# Tuning a minibinder against the abasic site processing protein of Protochlamydia

The target is the abasic site processing protein from Protochlamydia.

Target sequence: MCGRFTLTAEAINLSERFEIPLKEFTWLPRFNIAPSQSCLTIFIENQQRQIDSMVWGLIPHWSKEKRPNYQMINVRSETLKSKPSFQNLFKTRRCLIPADGFFEWKATNSGKIPFRIALKNGDLFVFAGIWDIWKDKNGEEIKSFAILTTASNSVVNPIHNRMPVILQKTDEAMWLNSSNQNALEQILQKTYPSNEIISYEVSNIVNFWKNDYPICIQPI

Starting minibinder: MKKYEELDPWEVAKIVKKLVEEYGDDPETFDKKFQELVDKYGEATIAMAINELQDEYMDFLFGEQ

Predicted structure:
């Protein structure tokens, strides 16, 4: 299950990859993005493609008040079909989460070993997500998201049996814009090609969310 | 300056699991004790710990749909 990821690209690379104007866009490389932090997202609001920050940790609009136990950082893609509230989000509140790698911990008899997973060429990609707007007690709106997960492919499976849904570039526009639920479900059934990704062990310094340094992504 | 106690998120998950097992039928006490864990370990660590438990305790941790 995805609990940390990276976005080490500079703003200009994000702008070129996602065709977003650079003005007002301040971004520094991140090497250990953690839950509860504000993360870049791409979504549709008022029939317009938007990029903005959202909190990683879904707070659904039906939540009575913000509580720590309401923050879902991952949602199984299988759950979207079985829970009516998540089906509504799947229909109308989908997002993309830019990244260039994520971390998973392999369980062993002596503890958990962190690995970074990335594209072989180091390219940017997106996770598929769902988002919502929640209002706090003061009426302030909070946009938040969860990353969708699926069964792991053959590169990730030795590490963990789940992985984030990574979209192929050709599916990104459909994920954001389509009203065709069958097409969206077919996207979620795709397994990201194992031959396009790598994994490698990293230092356990990544275990603590405060450690956001280039060493977090260095192979050991 | 807030300083959170550092513990690996899966170790915090074990603590949260015990709290659910002990106080799962007492929501008021659970919420108070859970907030103490948030104050101790921080939101980022707690969110990862909850994520570790999500499959077992979805309805309890996330509430009604």
């Amino acid at each position: 299950m995805c609990g940390r990821f990276t976005l080490t690209a500079e703003a200009i690379n994000l702008s070129e990859r996602f065709e977003i104007p650079l003005k007002e866009f301040t971004w520094l490389p991140r090497f250990n993005i953690a839950p509860s932090q504000s993360c870049l997202t791409i979504f549709i609001e008022n029939q317009q493609r938007q990029i903005d920050s959202m909190v990683w940790g879904l707070i659904p609009h039906w939540s009575k008040e913000k509580r720590p136990n309401y923050q879902m950082i991952n949602v199984r893609s299988e759950t979207l079909k079985s829970k009516p509230s998540f089906q509504n989000l799947f229909k109308t509140r989908r997002c993309l989460i830019p990244a260039d790698g994520f971390f998973e911990w392999k369980a062993t008899n002596s503890g958990k070993i962190p690995f970074r997973i990335a594209l072989k060429n180091g390219d940017l990609f997106v996770f598929a997500g769902i988002w919502d707007i929640w209002k706090d007690k003061n009426g302030e709106e909070i946009k938040s998201f969860a990353i969708l997960t699926t069964a792991s492919n053959s590169v990730v499976n030795p590490i963990h049996n789940r992985m984030p849904v990574i979209l192929q570039k050709t599916d990104e526009a459909m994920w954001l814009n389509s009203s065709n639920q069958n097409a969206l479900e077919q996207i979620l059934q795709k397994t990201y090609p194992s031959n396009e990704i790598i994994s490698y062990e990293v230092s356990n310094i990544v275990n603590f969310w405060k450690n956001d340094y280039p060493i977090c992504i260095q192979p050991i | 300056m807030k300083k959170y106690e550092e513990l690996d998120p899966w170790e915090v998950a074990k603590i949260v699991k015990k709290l659910v097992e002990e106080y799962g039928d007492d929501p008021e006490t659970f919420d108070k004790k859970f907030q103490e864990l948030v104050d101790k370990y921080g939101e980022a660590t707690i969110a990862m710990a909850i994520n570790e438990l999500q499959d077992e305790y979805m309805d309890f941790l996330f509430g009604e749909q």

All structures and binding changes described here come from computer prediction, and none has been measured in the lab.

## Trial 1: Position 52

The first swap takes the binder's glutamate 52 to histidine. Glu52 sits in helix 3, where it rests against the target's Met1 and forms a salt bridge with the target's Lys112.

The variant is predicted to bind far worse. It has no reliable docked arrangement, so there are no new contacts to read. Histidine cannot supply the negative charge that pairs with lysine, which is a likely cause. The starting design remains the parent sequence, meaning the best design so far and the base for the next trial.

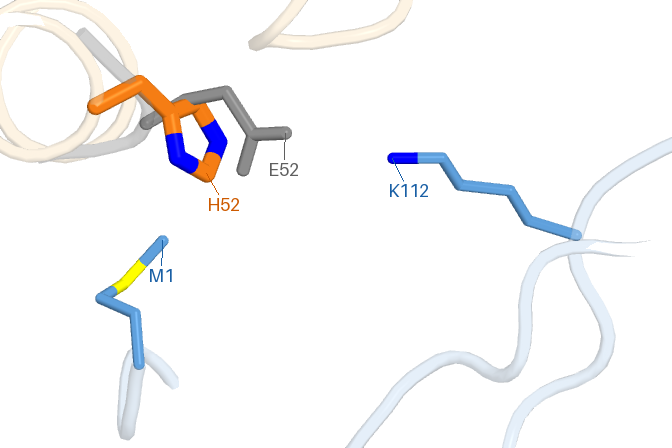
Glutamate 52 to histidine beside the target's Met1 and Lys112, with the old side chain in gray, the new one in orange and target residues in blue. Each close-up shows one of several predicted models, with close polar atoms joined by dashes; the text goes by what most predictions agree on, which may be fewer bonds.

## Trial 2: Position 61

Near the end of helix 3, leucine 61 goes to tyrosine. The leucine only grazes the target's Tyr70.

Predicted binding is weaker, and the swap is dropped. The tyrosine brushes the target's Asn69 and Tyr70 without settling against either. It seems to add bulk and a polar hydroxyl for little return, though such light contacts do not really explain the loss.

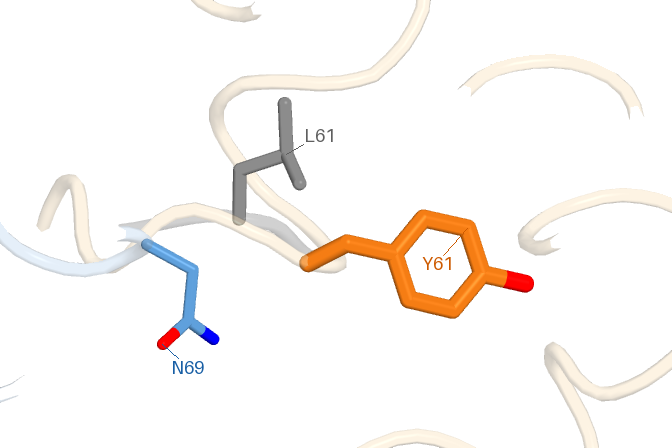
Leucine 61 to tyrosine, shown with the target's Asn69.

## Trial 3: Position 52

This trial changes glutamate 52 to tyrosine, replacing the side chain that touches the target's Met1 and pairs with its Lys112.

The swap is predicted to weaken binding sharply, so the parent sequence stays. Tyr52 still lies against Met1, but its salt bridge is gone and the binder's Asp8 pairs with Lys112 instead. The binder's Trp10 comes away from the target's Trp105, Lys112 and Asn207. New contacts from the binder's Met48 to Met1, and from its Asn51 to the target's Asn74 backbone, do not compensate. An acid at position 52 probably helps organize this whole patch.

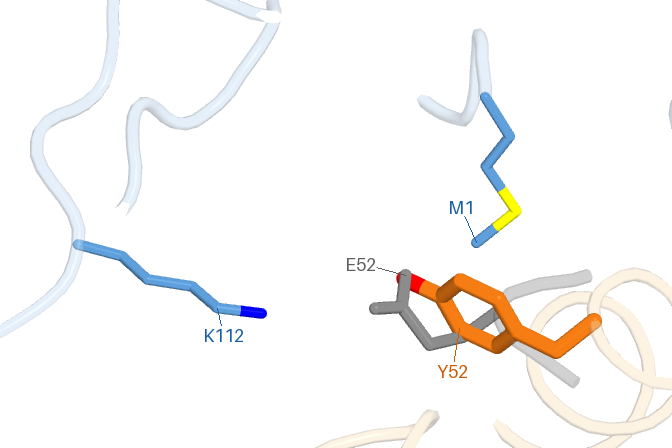
Glutamate 52 to tyrosine, with the target's Met1 and Lys112.

## Trial 4: Position 44

Early in helix 3, alanine 44 becomes tyrosine. The alanine's methyl group sits against the target's Trp209.

The predicted effect is strongly negative, and the alanine stays. Locally the tyrosine looks productive, hydrogen bonding to the target's Arg4 and touching its Pro35 and Trp209. However, the binder's Tyr4, Glu6 and Trp10 lose their respective holds on the target's Trp209, Phe208 and Trp105. The large ring probably acts as a wedge, displacing the binder's N-terminal region.

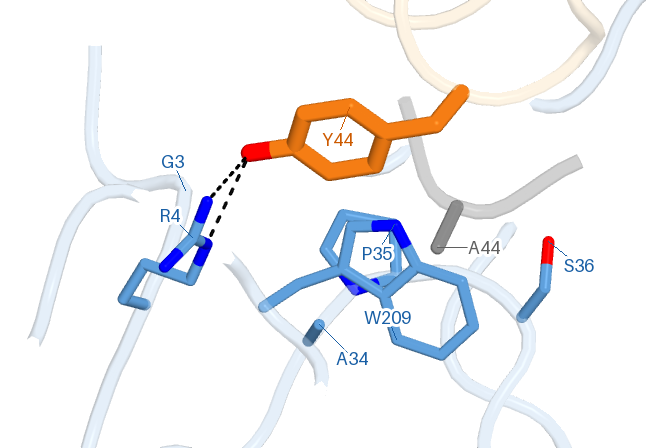
Alanine 44 to tyrosine among the target's Gly3, Arg4, Ala34, Pro35, Ser36 and Trp209.

## Trial 5: Position 55

Here the swap is aspartate 55 to asparagine, in helix 3. Asp55 forms a salt bridge with the target's Arg76.

This variant is predicted to bind worse and is set aside. Asn55 makes only glancing contact with the target's Met1 and Arg76, and the binder's Met58 leaves the target's Met72. Asparagine has nearly the shape of aspartate without the charge, so the missing ion pair may contribute.

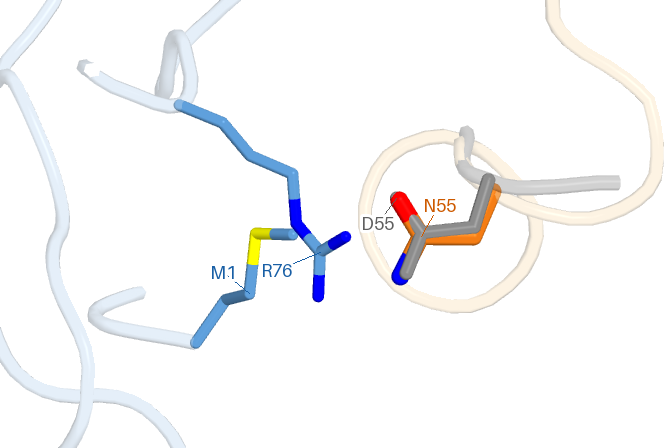
Aspartate 55 to asparagine, near the target's Met1 and Arg76.

## Trial 6: Positions 6 and 55

Two swaps come together: glutamate 6 to alanine and aspartate 55 to serine. Glu6, in the N-terminal loop, leans on the target's Phe208, while Asp55 pairs with the target's Arg76.

Predicted binding is essentially unchanged, and the parent sequence is retained. Ala6 still reaches Phe208, but Ser55 has no lasting contact with the target. The binder's Gln54 loses its hydrogen bond to the target's Asn74 backbone, and its Met58 loses the target's Met72. The Arg76 salt bridge is apparently dispensable in this combination. Either serine is tolerated or Ala6 offsets its cost, and the trial cannot separate the two.

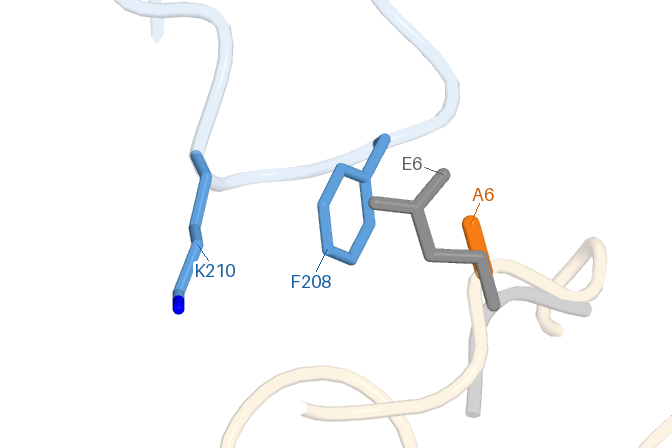
Glutamate 6 to alanine, with the target's Phe208 and Lys210.

## Trial 7: Positions 6 and 52

This pair is glutamate 6 to glutamine and glutamate 52 to arginine. Glu6 touches the target's Phe208, and Glu52 contacts the target's Met1 and Lys112.

Together they are predicted to impair binding severely, and neither is kept. The prediction gives no trustworthy placement for the binder. Arg52 is the natural suspect, since it would put a positive charge beside Lys112 and the other replacements of Glu52 also fare badly. A contribution from Gln6 cannot be excluded.

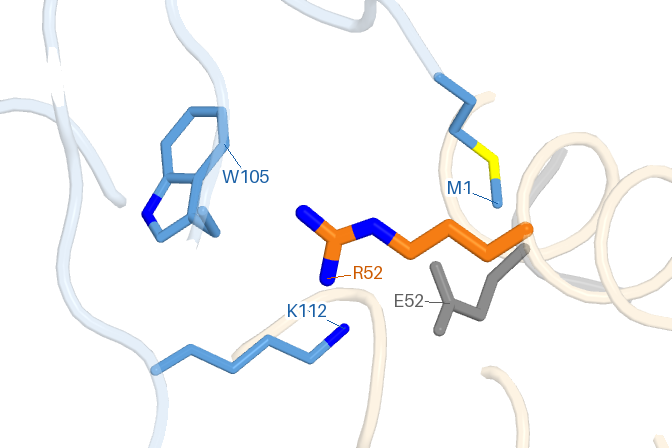
Glutamate 52 to arginine, overlaid on the parent sequence's pose, with the target's Met1, Trp105 and Lys112.

## Trial 8: Position 43

At the start of helix 3, glutamate 43 changes to tyrosine. The glutamate makes only faint contact with the target's Ser36.

The swap is predicted to weaken binding, so it goes no further. Tyr43 hydrogen bonds to the backbone of the target's Asn69 and lies against its Gln71. Elsewhere, the binder's Pro9 replaces Trp10 against the target's Asn207, and the binder's Met58 loses the target's Met72. Accommodating the ring may shift the binder enough to spoil better contacts.

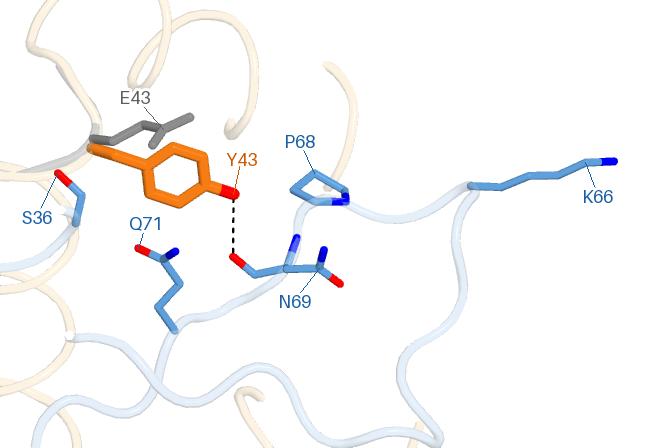
Glutamate 43 to tyrosine, with the target's Ser36, Lys66, Pro68, Asn69 and Gln71.

## Trial 9: Position 55

The next swap is aspartate 55 to threonine, again at the binder's partner for the target's Arg76.

Predicted binding is much weaker, and Asp55 stays. Thr55 hardly reaches Arg76, while the binder's Gln54 picks up a contact with the target's Met1. Lost charge alone is a poor explanation, because asparagine costs less and the serine-containing pair breaks even. Threonine branches at its beta carbon, which tends to suit helices poorly and may add to the penalty.

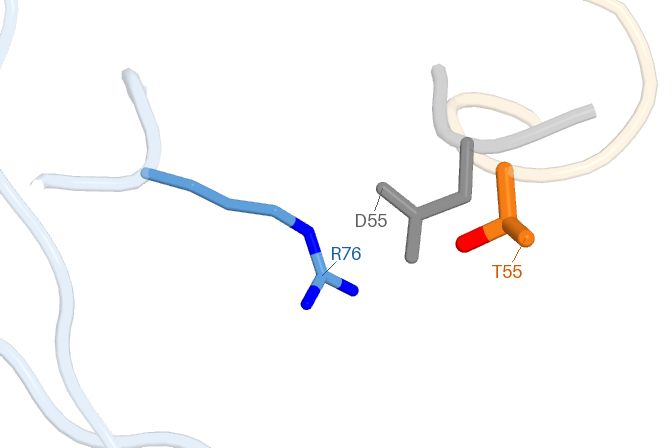
Aspartate 55 to threonine, facing the target's Arg76.

## Trial 10: Positions 44 and 59

This trial combines alanine 44 to arginine with aspartate 59 to glutamine, both in helix 3. Ala44 rests on the target's Trp209, and Asp59 forms a salt bridge with the target's Lys83.

The combination is predicted to bind far worse and is discarded. No dependable bound structure emerges. A long arginine could crowd position 44, as tyrosine seems to, and glutamine gives up the charge that pairs with Lys83. Either or both could be responsible.

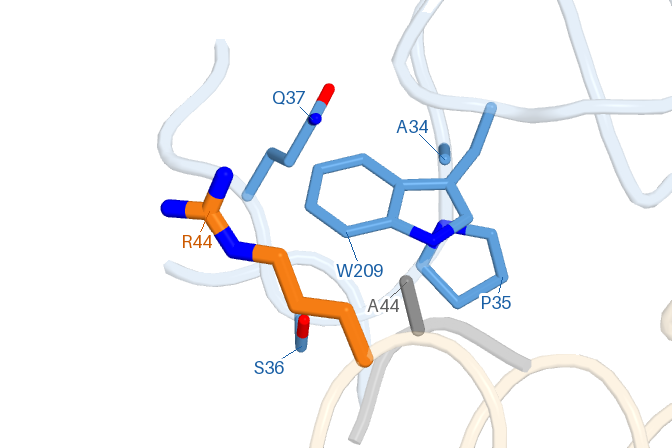
Alanine 44 to arginine, with the target's Ala34, Pro35, Ser36, Gln37 and Trp209.

## Trial 11: Position 43

Now glutamate 43 goes to tryptophan. In the parent sequence, this side chain just skims the target's Ser36.

The predicted effect is large and negative, leaving the parent sequence in place. Trp43 spreads across the target's Ser36, Asn69 and Gln71. Meanwhile the binder's Asn51 stops packing against the target's Asn74, its Gln54 loses the hydrogen bond to that residue's backbone, and its Trp10 leaves the target's Asn207. As with tyrosine, a rigid ring appears to gain local contact at the expense of the wider fit, and the larger ring costs more.

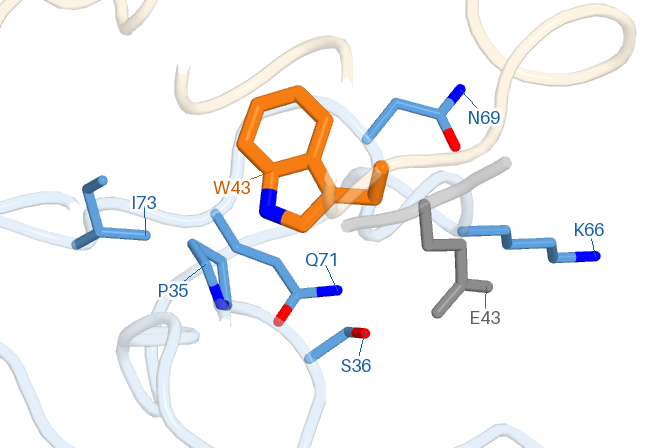
Glutamate 43 to tryptophan, with the target's Pro35, Ser36, Lys66, Asn69, Gln71 and Ile73.

## Trial 12: Positions 48 and 62

The swaps are methionine 48 to tyrosine and phenylalanine 62 to threonine, both in helix 3. Met48 nestles against the target's Gly3, Arg4 and Trp105, while Phe62 covers the target's Tyr70 and Met72.

They are predicted to impair binding greatly, and neither carries forward. Tyr48 touches the target's Met1 in place of the methionine's partners, and Thr62 keeps Met72 but loses Tyr70. A stiff ring may not fit where flexible methionine does, and threonine offers much less nonpolar surface than phenylalanine. The share due to each is unknown.

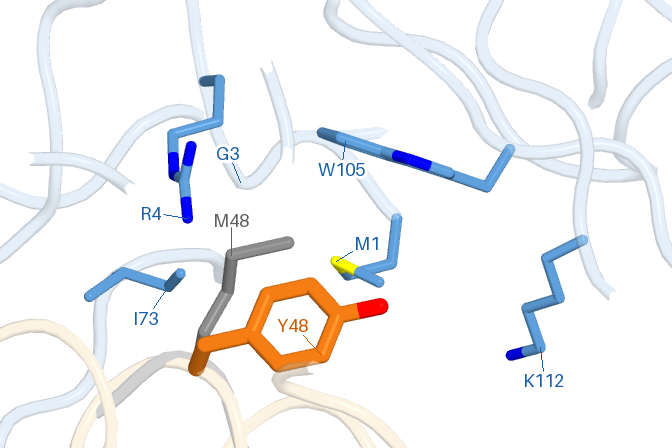
Methionine 48 to tyrosine, with the target's Met1, Gly3, Arg4, Ile73, Trp105 and Lys112.

## Trial 13: Position 43

This swap takes glutamate 43 to lysine, reversing the charge of a side chain that lightly brushes the target's Ser36.

The variant is predicted to bind better and becomes the parent sequence. Lys43 sits properly against Ser36, and the binder's Leu61 now settles onto the target's Tyr70. A slender, flexible chain can probably make contact here without the disruption seen with the aromatic rings. No new salt bridge appears, so the role of the charge is unclear.

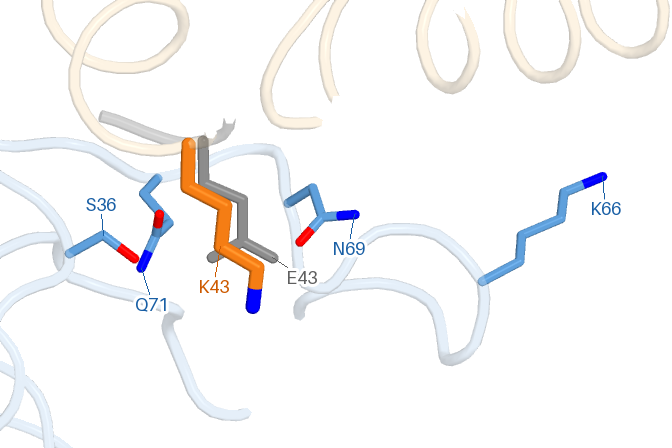
Glutamate 43 to lysine, with the target's Ser36, Lys66, Asn69 and Gln71.

## Trial 14: Position 62

With Lys43 in place, phenylalanine 62 changes to methionine. In this parent sequence, Phe62 lies across the target's Tyr70, Gln71 and Met72.

Predicted binding is far weaker, so Phe62 stays. Met62 keeps Tyr70 and Met72 but loses Gln71, and the binder's Lys43 gains a contact with the target's Asn69. Being hydrophobic is apparently not enough here. The patch probably favors a broad, flat ring, which also fits the threonine result in trial 12.

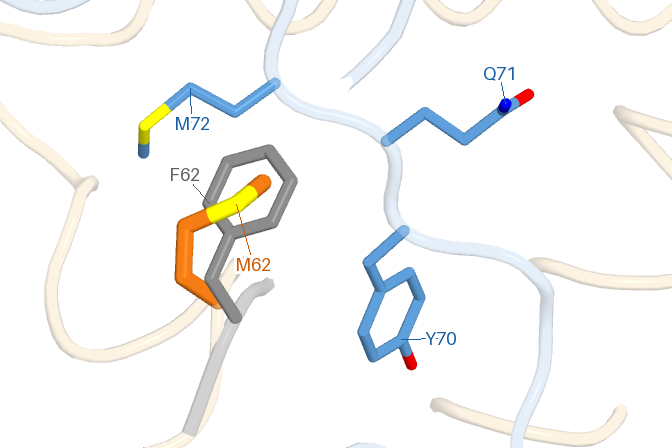
Phenylalanine 62 to methionine, against the target's Tyr70, Gln71 and Met72.

## Trial 15: Positions 44 and 61

This trial pairs alanine 44 to proline with leucine 61 to phenylalanine. Ala44 touches the target's Trp209, and Leu61 rests on the target's Tyr70.

The pair is predicted to strengthen binding, and both swaps are kept. Pro44 fits against the target's Ala34, Pro35, Ser36 and Trp209, and the binder's Thr45 gains a hydrogen bond to Trp209. Phe61 maintains the Tyr70 contact. In exchange, the binder's Phe34 and Val38 leave the target's Asn69, and its Phe60 backbone loses a hydrogen bond to the target's Arg67.

Proline is compact and well tolerated in a helix's first turn, so it may fill space that tyrosine and arginine overfill. Phenylalanine offers a ring without the hydroxyl tried in trial 2, although the parent sequence differs there. Neither swap is tested alone, so the credit belongs to the pair.

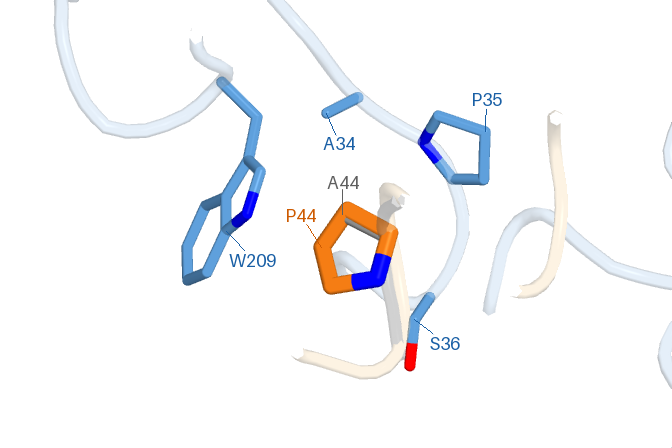
Alanine 44 to proline, with the target's Ala34, Pro35, Ser36 and Trp209.

## The resulting design

The best design overall comes from trial 15 and carries glutamate 43 to lysine, alanine 44 to proline and leucine 61 to phenylalanine. It is predicted to bind far better than the starting design, with a confidently modelled interface.

Final sequence: MKKYEELDPWEVAKIVKKLVEEYGDDPETFDKKFQELVDKYGKPTIAMAINELQDEYMDFFFGEQ

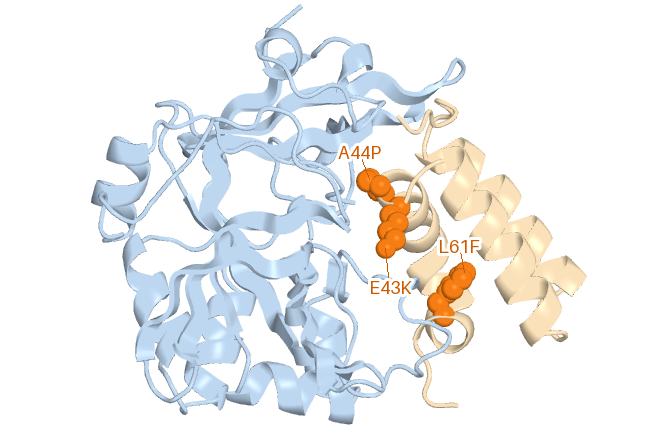
The whole final complex, with the target in pale blue, the binder in pale orange and side chains that differ from the start as orange spheres.

## What this target wants from a binder

The predictions favor an interface built on helix 3. At its center, they favor an acid at binder position 52 facing the target's Lys112, with histidine and tyrosine both poor substitutes. Aspartate is the safest choice at 55, opposite the target's Arg76, although serine passes alongside Ala6. The binder's Asn51 and Gln54 hydrogen bond to the target's Asn74. Its Met48, replaced only within a pair, is worth keeping against the target's Gly3, Arg4, Pro35 and Trp105.

At the start of that helix, the predictions favor flexible lysine at 43 and a compact residue at 44, with proline doing best in company with Phe61. At the far end they favor phenylalanine at 62, which joins the binder's Phe30, Phe34, Ile50 and Phe61 around the target's Tyr70. The binder's Tyr4, Glu6 and Trp10 complete the interface against the target's Trp209, Phe208 and Trp105, respectively.

The predictions argue against bulky rings at 43 and 44, tyrosine at 61, asparagine or threonine at 55, and losing either the charge at 52 or the ring at 62. Above all, they disfavor swaps that gain nearby contacts while loosening established ones elsewhere.